The target is a DUF2249 domain-containing protein from Campylobacter, possibly just one domain of it. Its site combines a proline-rich stretch leading into a helix, a nearby loop and helix bearing lysines, and the C-terminal tail.

Target sequence: MDFFTDWQEFDAAGATVKFYKKSQGGVEYIGFDSRKCVPPEPMVNALVALNFVKDETKKVVMVNHKFPMGLIPKIESKFDIAREDLDGDAVKLTISLKPGAVNEGFDTDAKCHG

The starting minibinder, 76 residues long: SLFEKKQKEYGIKALEFLGEKIIYIPDGEKGLLIIELFTRALETGREYVYVTEIENVKKSDIEKEYEKVIIEFLSN

The predicted pose of the binder on its target:
Amino acid sequence: MDFFTDWQEFDAAGATVKFYKKSQGGVEYIGFDSRKCVPPEPMVNALVALNFVKDETKKVVMVNHKFPMGLIPKIESKFDIAREDLDGDAVKLTISLKPGAVNEGFDTDAKCHG
Amino acid sequence: SLFEKKQKEYGIKALEFLGEKIIYIPDGEKGLLIIELFTRALETGREYVYVTEIENVKKSDIEKEYEKVIIEFLSN
Repeated sequence: MDFFTDWQEFDAAGATVKFYKKSQGGVEYIGFDSRKCVPPEPMVNALVALNFVKDETKKVVMVNHKFPMGLIPKIESKFDIAREDLDGDAVKLTISLKPGAVNEGFDTDAKCHG
Repeated sequence: SLFEKKQKEYGIKALEFLGEKIIYIPDGEKGLLIIELFTRALETGREYVYVTEIENVKKSDIEKEYEKVIIEFLSN
């Protein structure tokens, strides 16, 4: 299943998969599909994408082979996470900045910081 | 290794464990624990260092915390 068929494709520094963007209703969505990635690549991609999200005008759509339990504690204090279950254990997450929160950014080198 | 045992339990085959580094910096009865996991994605050859820093860790809890870090890493 292709989740980003009509989206504009782009490369993001540090990402291990292609990223996609689409604007709708005043919000730019940044999407990626990590279902074929190995750890820690889904988390790397998520943090790269979330570095674009500085206010309510951008959101991230993450498609992953399972709910990313390692990612959640790192972001849930500042981000709201809407979960949609897909076939099997796969999930589609829509991630947005909480009202009033400030995203200071993430280090997205080949290192992941806990 | 504990990592490779857990990796097998999670069924992750396209990942190579290259080793770990565990650093404990005592500050009285507790200390700072730094755990680095070194891995390679076999399909791309790309290498990663996953770094976790945990404050206020008793020396007796280091192995428990290390296992938690492995599980966190493999659960993404």

All structures here are computed, and every effect on binding is a prediction drawn from the modelled interface, with nothing measured. Each mutant carries swaps in the binder and is compared with the working design, the best so far, which changes only when a mutant beats it.

Binder R46 grazes target G14, A15 and T16, while the backbone of binder L74 hydrogen-bonds to target K66. Are R46→T and L74→F bad news for binding? Yes, the prediction is far worse. No reliable bound arrangement emerges, so the contacts cannot show which swap is responsible.

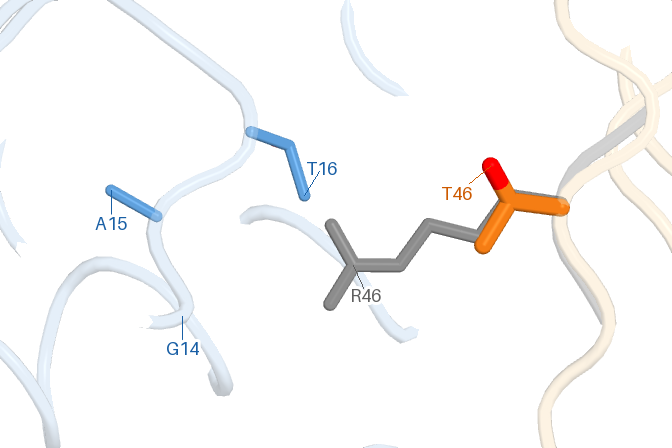
R46→T overlaid on the earlier pose, with the old side chain gray, the new one orange, and target G14, A15 and T16 blue. Each close-up shows one of several predicted models, with close polar atoms joined by dashes; some don't hold up in repeat predictions, and the text doesn't count them.

Binder T52 brushes target G114, and binder F73 rests on target P39 and P40. Do T52→H and F73→L make a better binder? No, a worse one is predicted. H52 finds no steady partner, and binder V49 loses its backbone hydrogen bond to target A110. L73 still meets both prolines, but may cover them less well than a flat aromatic ring.

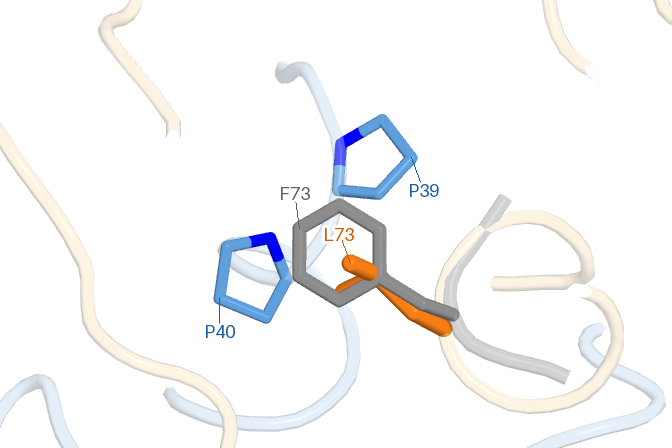
F73→L beside target P39 and P40.

Binder Y48, in the third strand, lies against target P40, E41 and A110 and hydrogen-bonds to that glutamate. Binder E72, in the second helix, forms a salt bridge with target K74. With Y48→W and E72→S, does the binder hold on as well as before? Yes, and it is predicted to hold better, so both swaps are kept. W48 spans target T16, P40, E41 and V44, while S72 only skims target G70. The larger ring plausibly outweighs losing the salt bridge, the tyrosine's hydrogen bond and binder V49's bond to target A110.

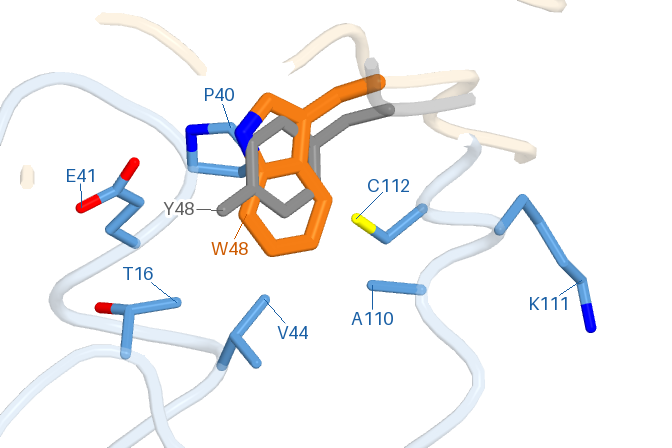
Y48→W among target T16, P40, E41 and V44.

Binder I12, in a loop, leans on target P39, and binder E47 just reaches target H113 and G114. Is the mutant with I12→V and E47→Y better, worse or the same? Far worse, by prediction. Its placement on the target is uncertain, leaving the cause unexplained.

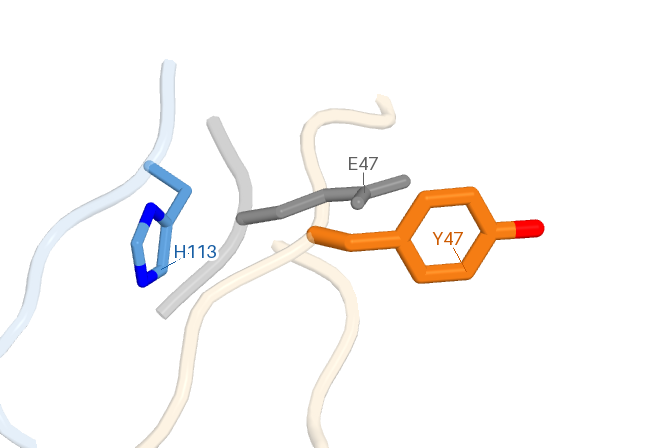
E47→Y overlaid on the earlier pose, near target H113.

Binder W48 covers target T16, P40, E41 and V44, and binder S75 makes backbone hydrogen bonds with target M69 and G70. Would W48→H and S75→L give a firmer grip? No, the predicted grip is much weaker, with no dependable pose. A smaller, more polar ring may cover the patch poorly, though the leucine could also be responsible.

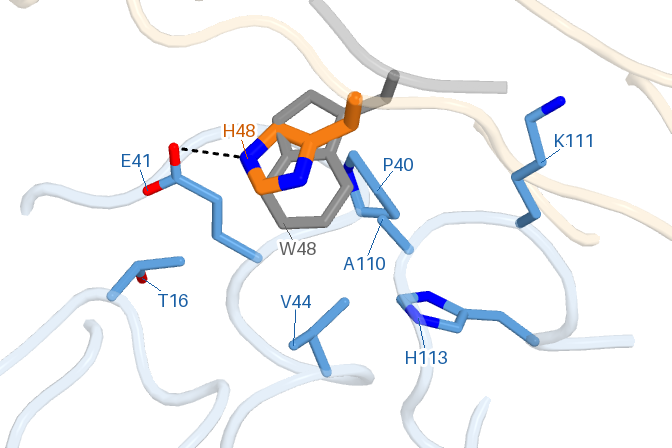
W48→H among target T16, P40, E41 and V44.

Binder W48 sits on that same patch, and binder V51 grazes target K111. The binder's last residue, N76, contacts target M43 and hydrogen-bonds to target N64, G70 and L71. Do W48→F, V51→K and N76→Q hurt binding? Yes, severely in the prediction. The mutant has no convincing placement, and the three effects cannot be separated.

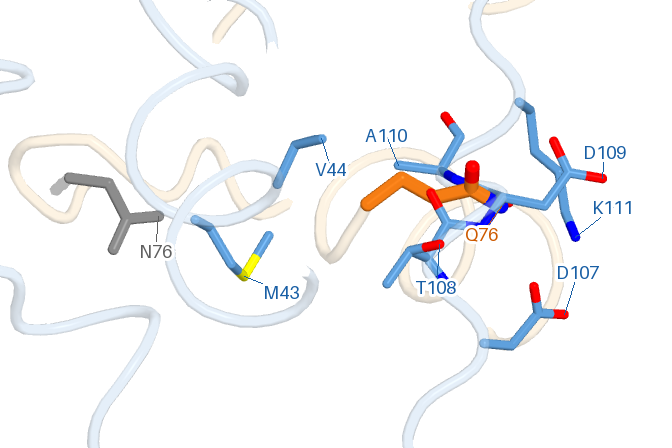
N76→Q overlaid on the earlier pose, near target M43, V44 and D107 through K111.

Binder S72 lightly touches target G70, and binder S75 bonds to the backbone of target M69 and G70. Do S72→N and S75→K improve the binder? No, it is predicted to be far worse. N72 settles against target G70, but K75 keeps only the backbone bond to target M69, along with its packing there. New links from binder R46 to target E41 and binder V51 to target D109 do not compensate. Repulsion between the new lysine and target K66 is one possible reason.

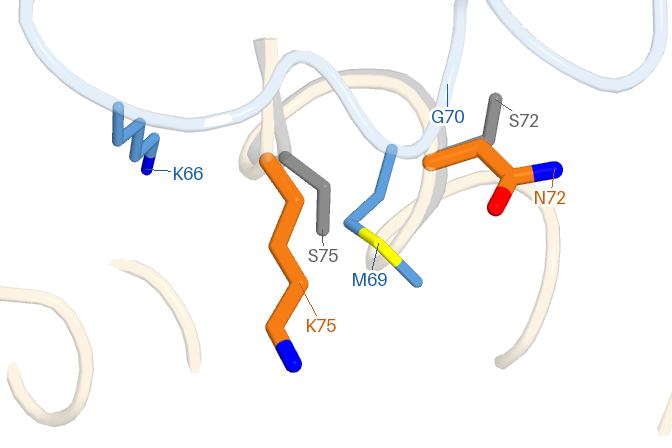
S75→K and S72→N beside target K66, M69 and G70.

Binder I12 rests on target P39, and its loop neighbour A14 brushes target V38. Does the mutant with I12→M and A14→Y hold on as well? No, it is expected to hold less well. Both new residues keep the same partners, so the contacts do not explain the decline.

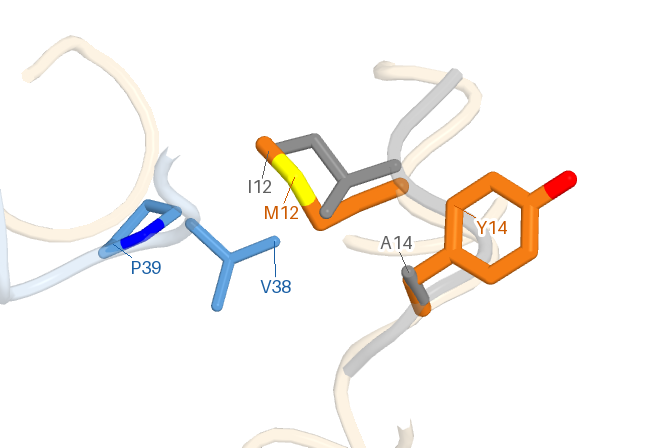
I12→M and A14→Y beside target V38 and P39.

Binder I12 and F73 share target P39, with F73 also covering target P40, while binder V49 skims the target's tail from A110 to H113. Do I12→V, V49→I and F73→V leave binding better, worse or unchanged? Much worse, as computed, and without a trustworthy pose. Shrinking two side chains around the prolines may remove too much nonpolar contact.

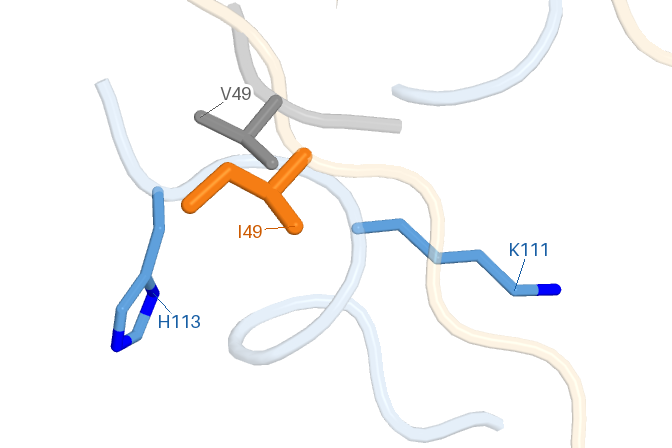
V49→I beside target K111 and H113.

Binder E47 grazes target H113 and G114, W48 covers the patch around target P40, and N76 lies against target M43 and G70. Would the binder hold more firmly with E47→L, W48→Y and N76→Q? No, far less firmly, the prediction says. No clear binding mode remains to show why.

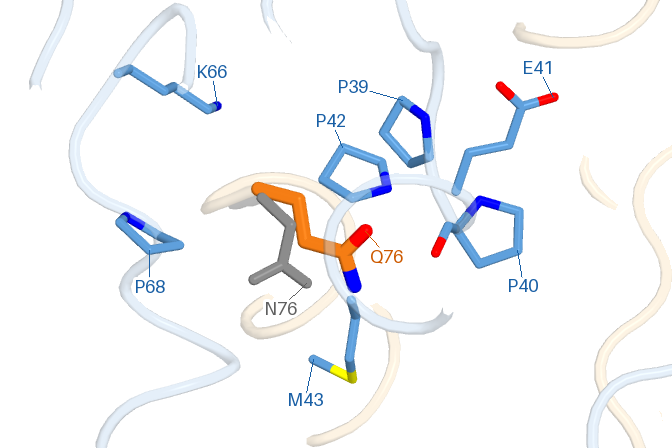
N76→Q near target P39 through M43, K66 and P68.

Binder V51 has a glancing contact with target K111, and the backbone of binder L74 bonds to target K66. Are V51→L and L74→H harmful? Yes, predicted binding falls steeply. The mutant cannot be placed reliably, and the old contacts offer little explanation.

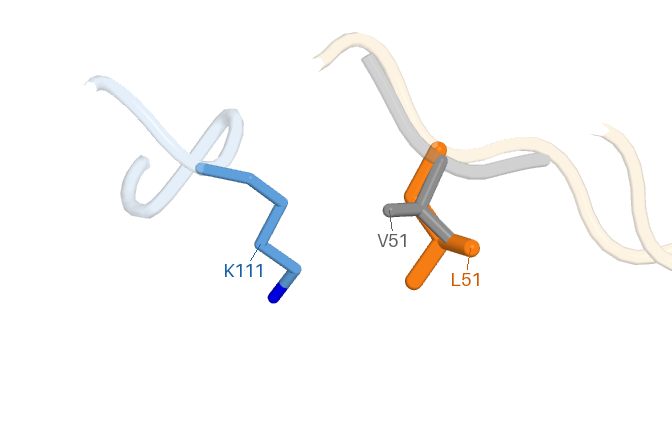
V51→L overlaid on the earlier pose, near target K111.

At the binder's C-terminus, S75 bonds to the backbone of target M69 and G70, and N76 contacts target M43, N64, G70 and L71. Do S75→D and N76→Q make a better binder? Yes, the prediction improves, and both join the working design. D75 keeps the backbone bonds and adds a salt bridge to target K66, which loses its bond to binder L74. Q76 reaches target P39, P40, P42 and M43, hydrogen-bonding to the methionine's backbone. Complementary charge and longer reach may both help. Q76 also appears in two earlier, poor mutants, a reminder that a combination's result need not apply to each swap.

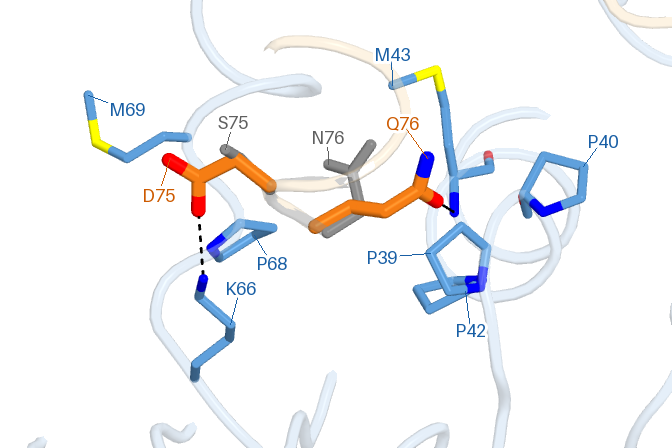
N76→Q and S75→D among target P39, P40, P42, M43, K66 and M69.

Binder W48 now touches target T16, P40, E41, V44 and A110 through C112, while binder D75 pairs with target K66. After the reversions W48→Y and D75→S, is the hold as good? No, the modelled hold is weaker. Y48 hydrogen-bonds to target E41 but otherwise touches only target P40 and A110, and S75 keeps its backbone bonds without the salt bridge. Either loss could account for the decline.

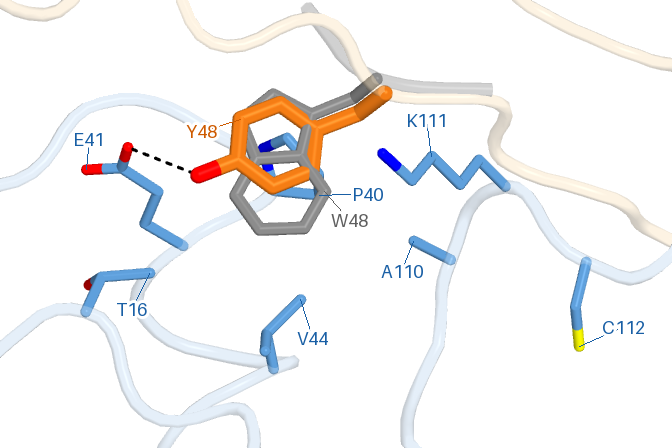
W48→Y among target T16, P40, E41, V44 and A110 through C112.

Binder A14 brushes target V38, R46 lies against target T16 and C112, and Q76 nestles by the target's prolines and M43. Is the mutant with A14→G, R46→L and Q76→D better, worse or the same? It is predicted to be far worse, with no settled pose. A short, charged aspartate may suit that largely nonpolar spot poorly, although its effect is not isolated.

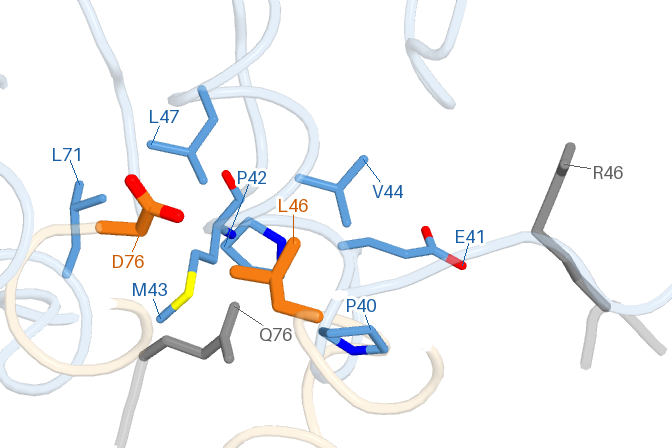
Q76→D and R46→L overlaid on the earlier pose, near target P40 through V44.

Binder I12 leans on target P39, and binder W48 stretches from the patch around target P40 to the target's tail. Would I12→V and W48→Y tighten the hold? No, it is expected to loosen. V12 still meets the proline, but Y48 reaches only target P40 and E41, hydrogen-bonding to the latter, and binder R46 leaves target T16. The smaller ring's narrower coverage is again a likely contributor.

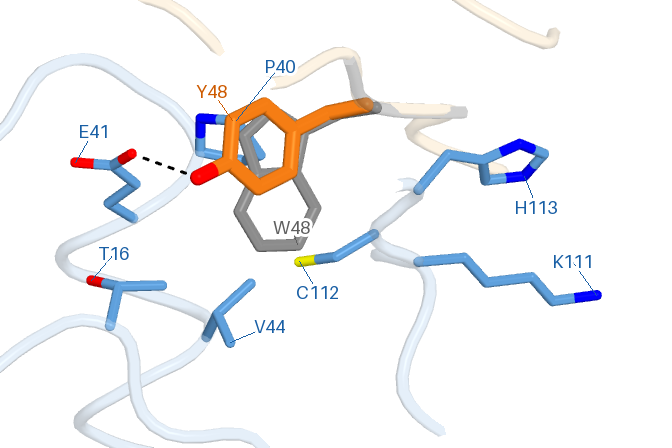
W48→Y among target T16, P40, E41, V44 and K111 through H113.

Binder E47 and V49 make backbone hydrogen bonds with target H113 and K111, respectively, and binder Q76 bonds to target M43. Are E47→L, V49→I and Q76→S bad news? Yes, predicted binding is far poorer. The new contacts are uncertain, but serine may be too short to stand in for glutamine.

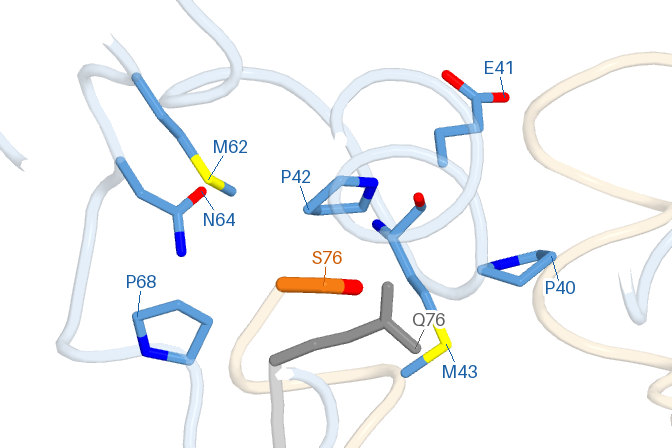
Q76→S overlaid on the earlier pose, near target P40 through M43, M62, N64 and P68.

Binder V51 pairs its backbone with target D109, and binder F73 covers target P39 and P40. Do V51→K and F73→V make a better binder? No, a far worse one is predicted, with no reliable placement. Losing the ring over the prolines is a plausible cause, though the lysine may also matter.

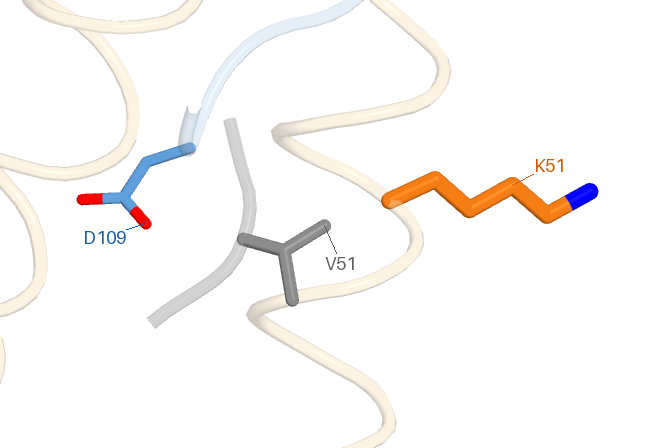
V51→K overlaid on the earlier pose, near target D109.

Binder E47 bonds to the backbone of target H113, while binder D75 engages target K66, M69 and G70. Does the mutant with E47→S and D75→L hold on as well? No, much less well in the model. S47 keeps its backbone bond, but L75 merely rests against target K66, without the salt bridge or backbone bonds. Binder I12 also leaves target P39, and binder Y50 shifts from target M43 to P40. The lost polar anchoring at position 75 is the likelier cause.

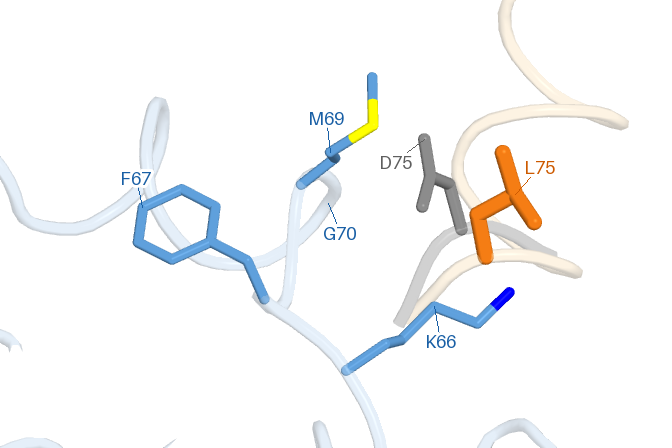
D75→L beside target K66, F67, M69 and G70.

Binder A41, in the second strand, skims target V38 and E41, binder E47 bonds to target H113, and binder S72 grazes target M43 and G70. Is the mutant with A41→N, E47→V and S72→E better, worse or the same? Better, by prediction, and all three swaps are kept. N41 lies against target V38 and hydrogen-bonds to target E41, which also gains a bond from binder W48. E72 restores the salt bridge to target K74. These gains plausibly outweigh the backbone bond that V47 gives up.

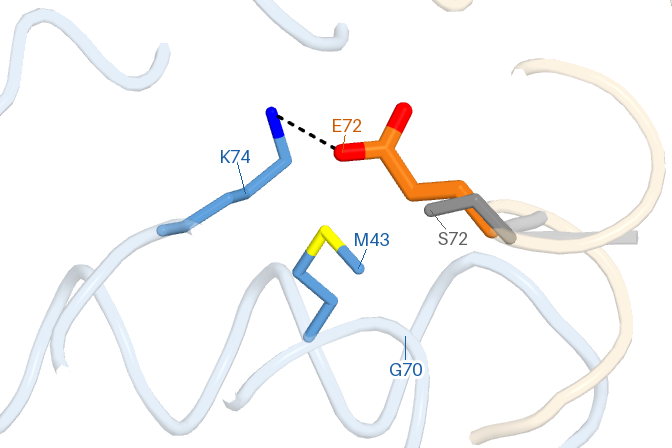
S72→E beside target M43, G70 and K74.

This last mutant is the best overall, predicted to bind far better than the start. It carries A41→N, E47→V, Y48→W, S75→D and N76→Q, with position 72 back to its original glutamate.

Final sequence: SLFEKKQKEYGIKALEFLGEKIIYIPDGEKGLLIIELFTRNLETGRVWVYVTEIENVKKSDIEKEYEKVIIEFLDQ

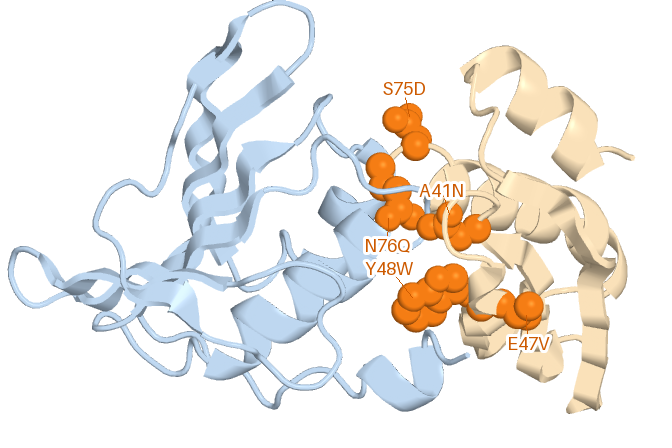
The whole final complex, with the target pale blue, the binder pale orange, and side chains that differ from the start as orange spheres.

The predictions favor broad nonpolar cover around the target's prolines: tryptophan at binder position 48 and phenylalanine at 73, supported by binder I12, L15 and Y50. Along the binder's third strand, V49 and V51 pair their backbones with the target's tail. The favored polar contacts come from acidic binder E72 and D75 facing target K74 and K66, binder N41 bonding to target E41, and a long, neutral Q76 reaching the backbone of target M43.

The predictions disfavor mutants with smaller rings at binder position 48, aliphatic replacements at 73, lysine or leucine at 75, and aspartate or serine at 76. Mutants replacing binder I12, R46, V49, V51 or L74 also fare poorly. Because every mutant combines swaps, these preferences remain inferences about each position.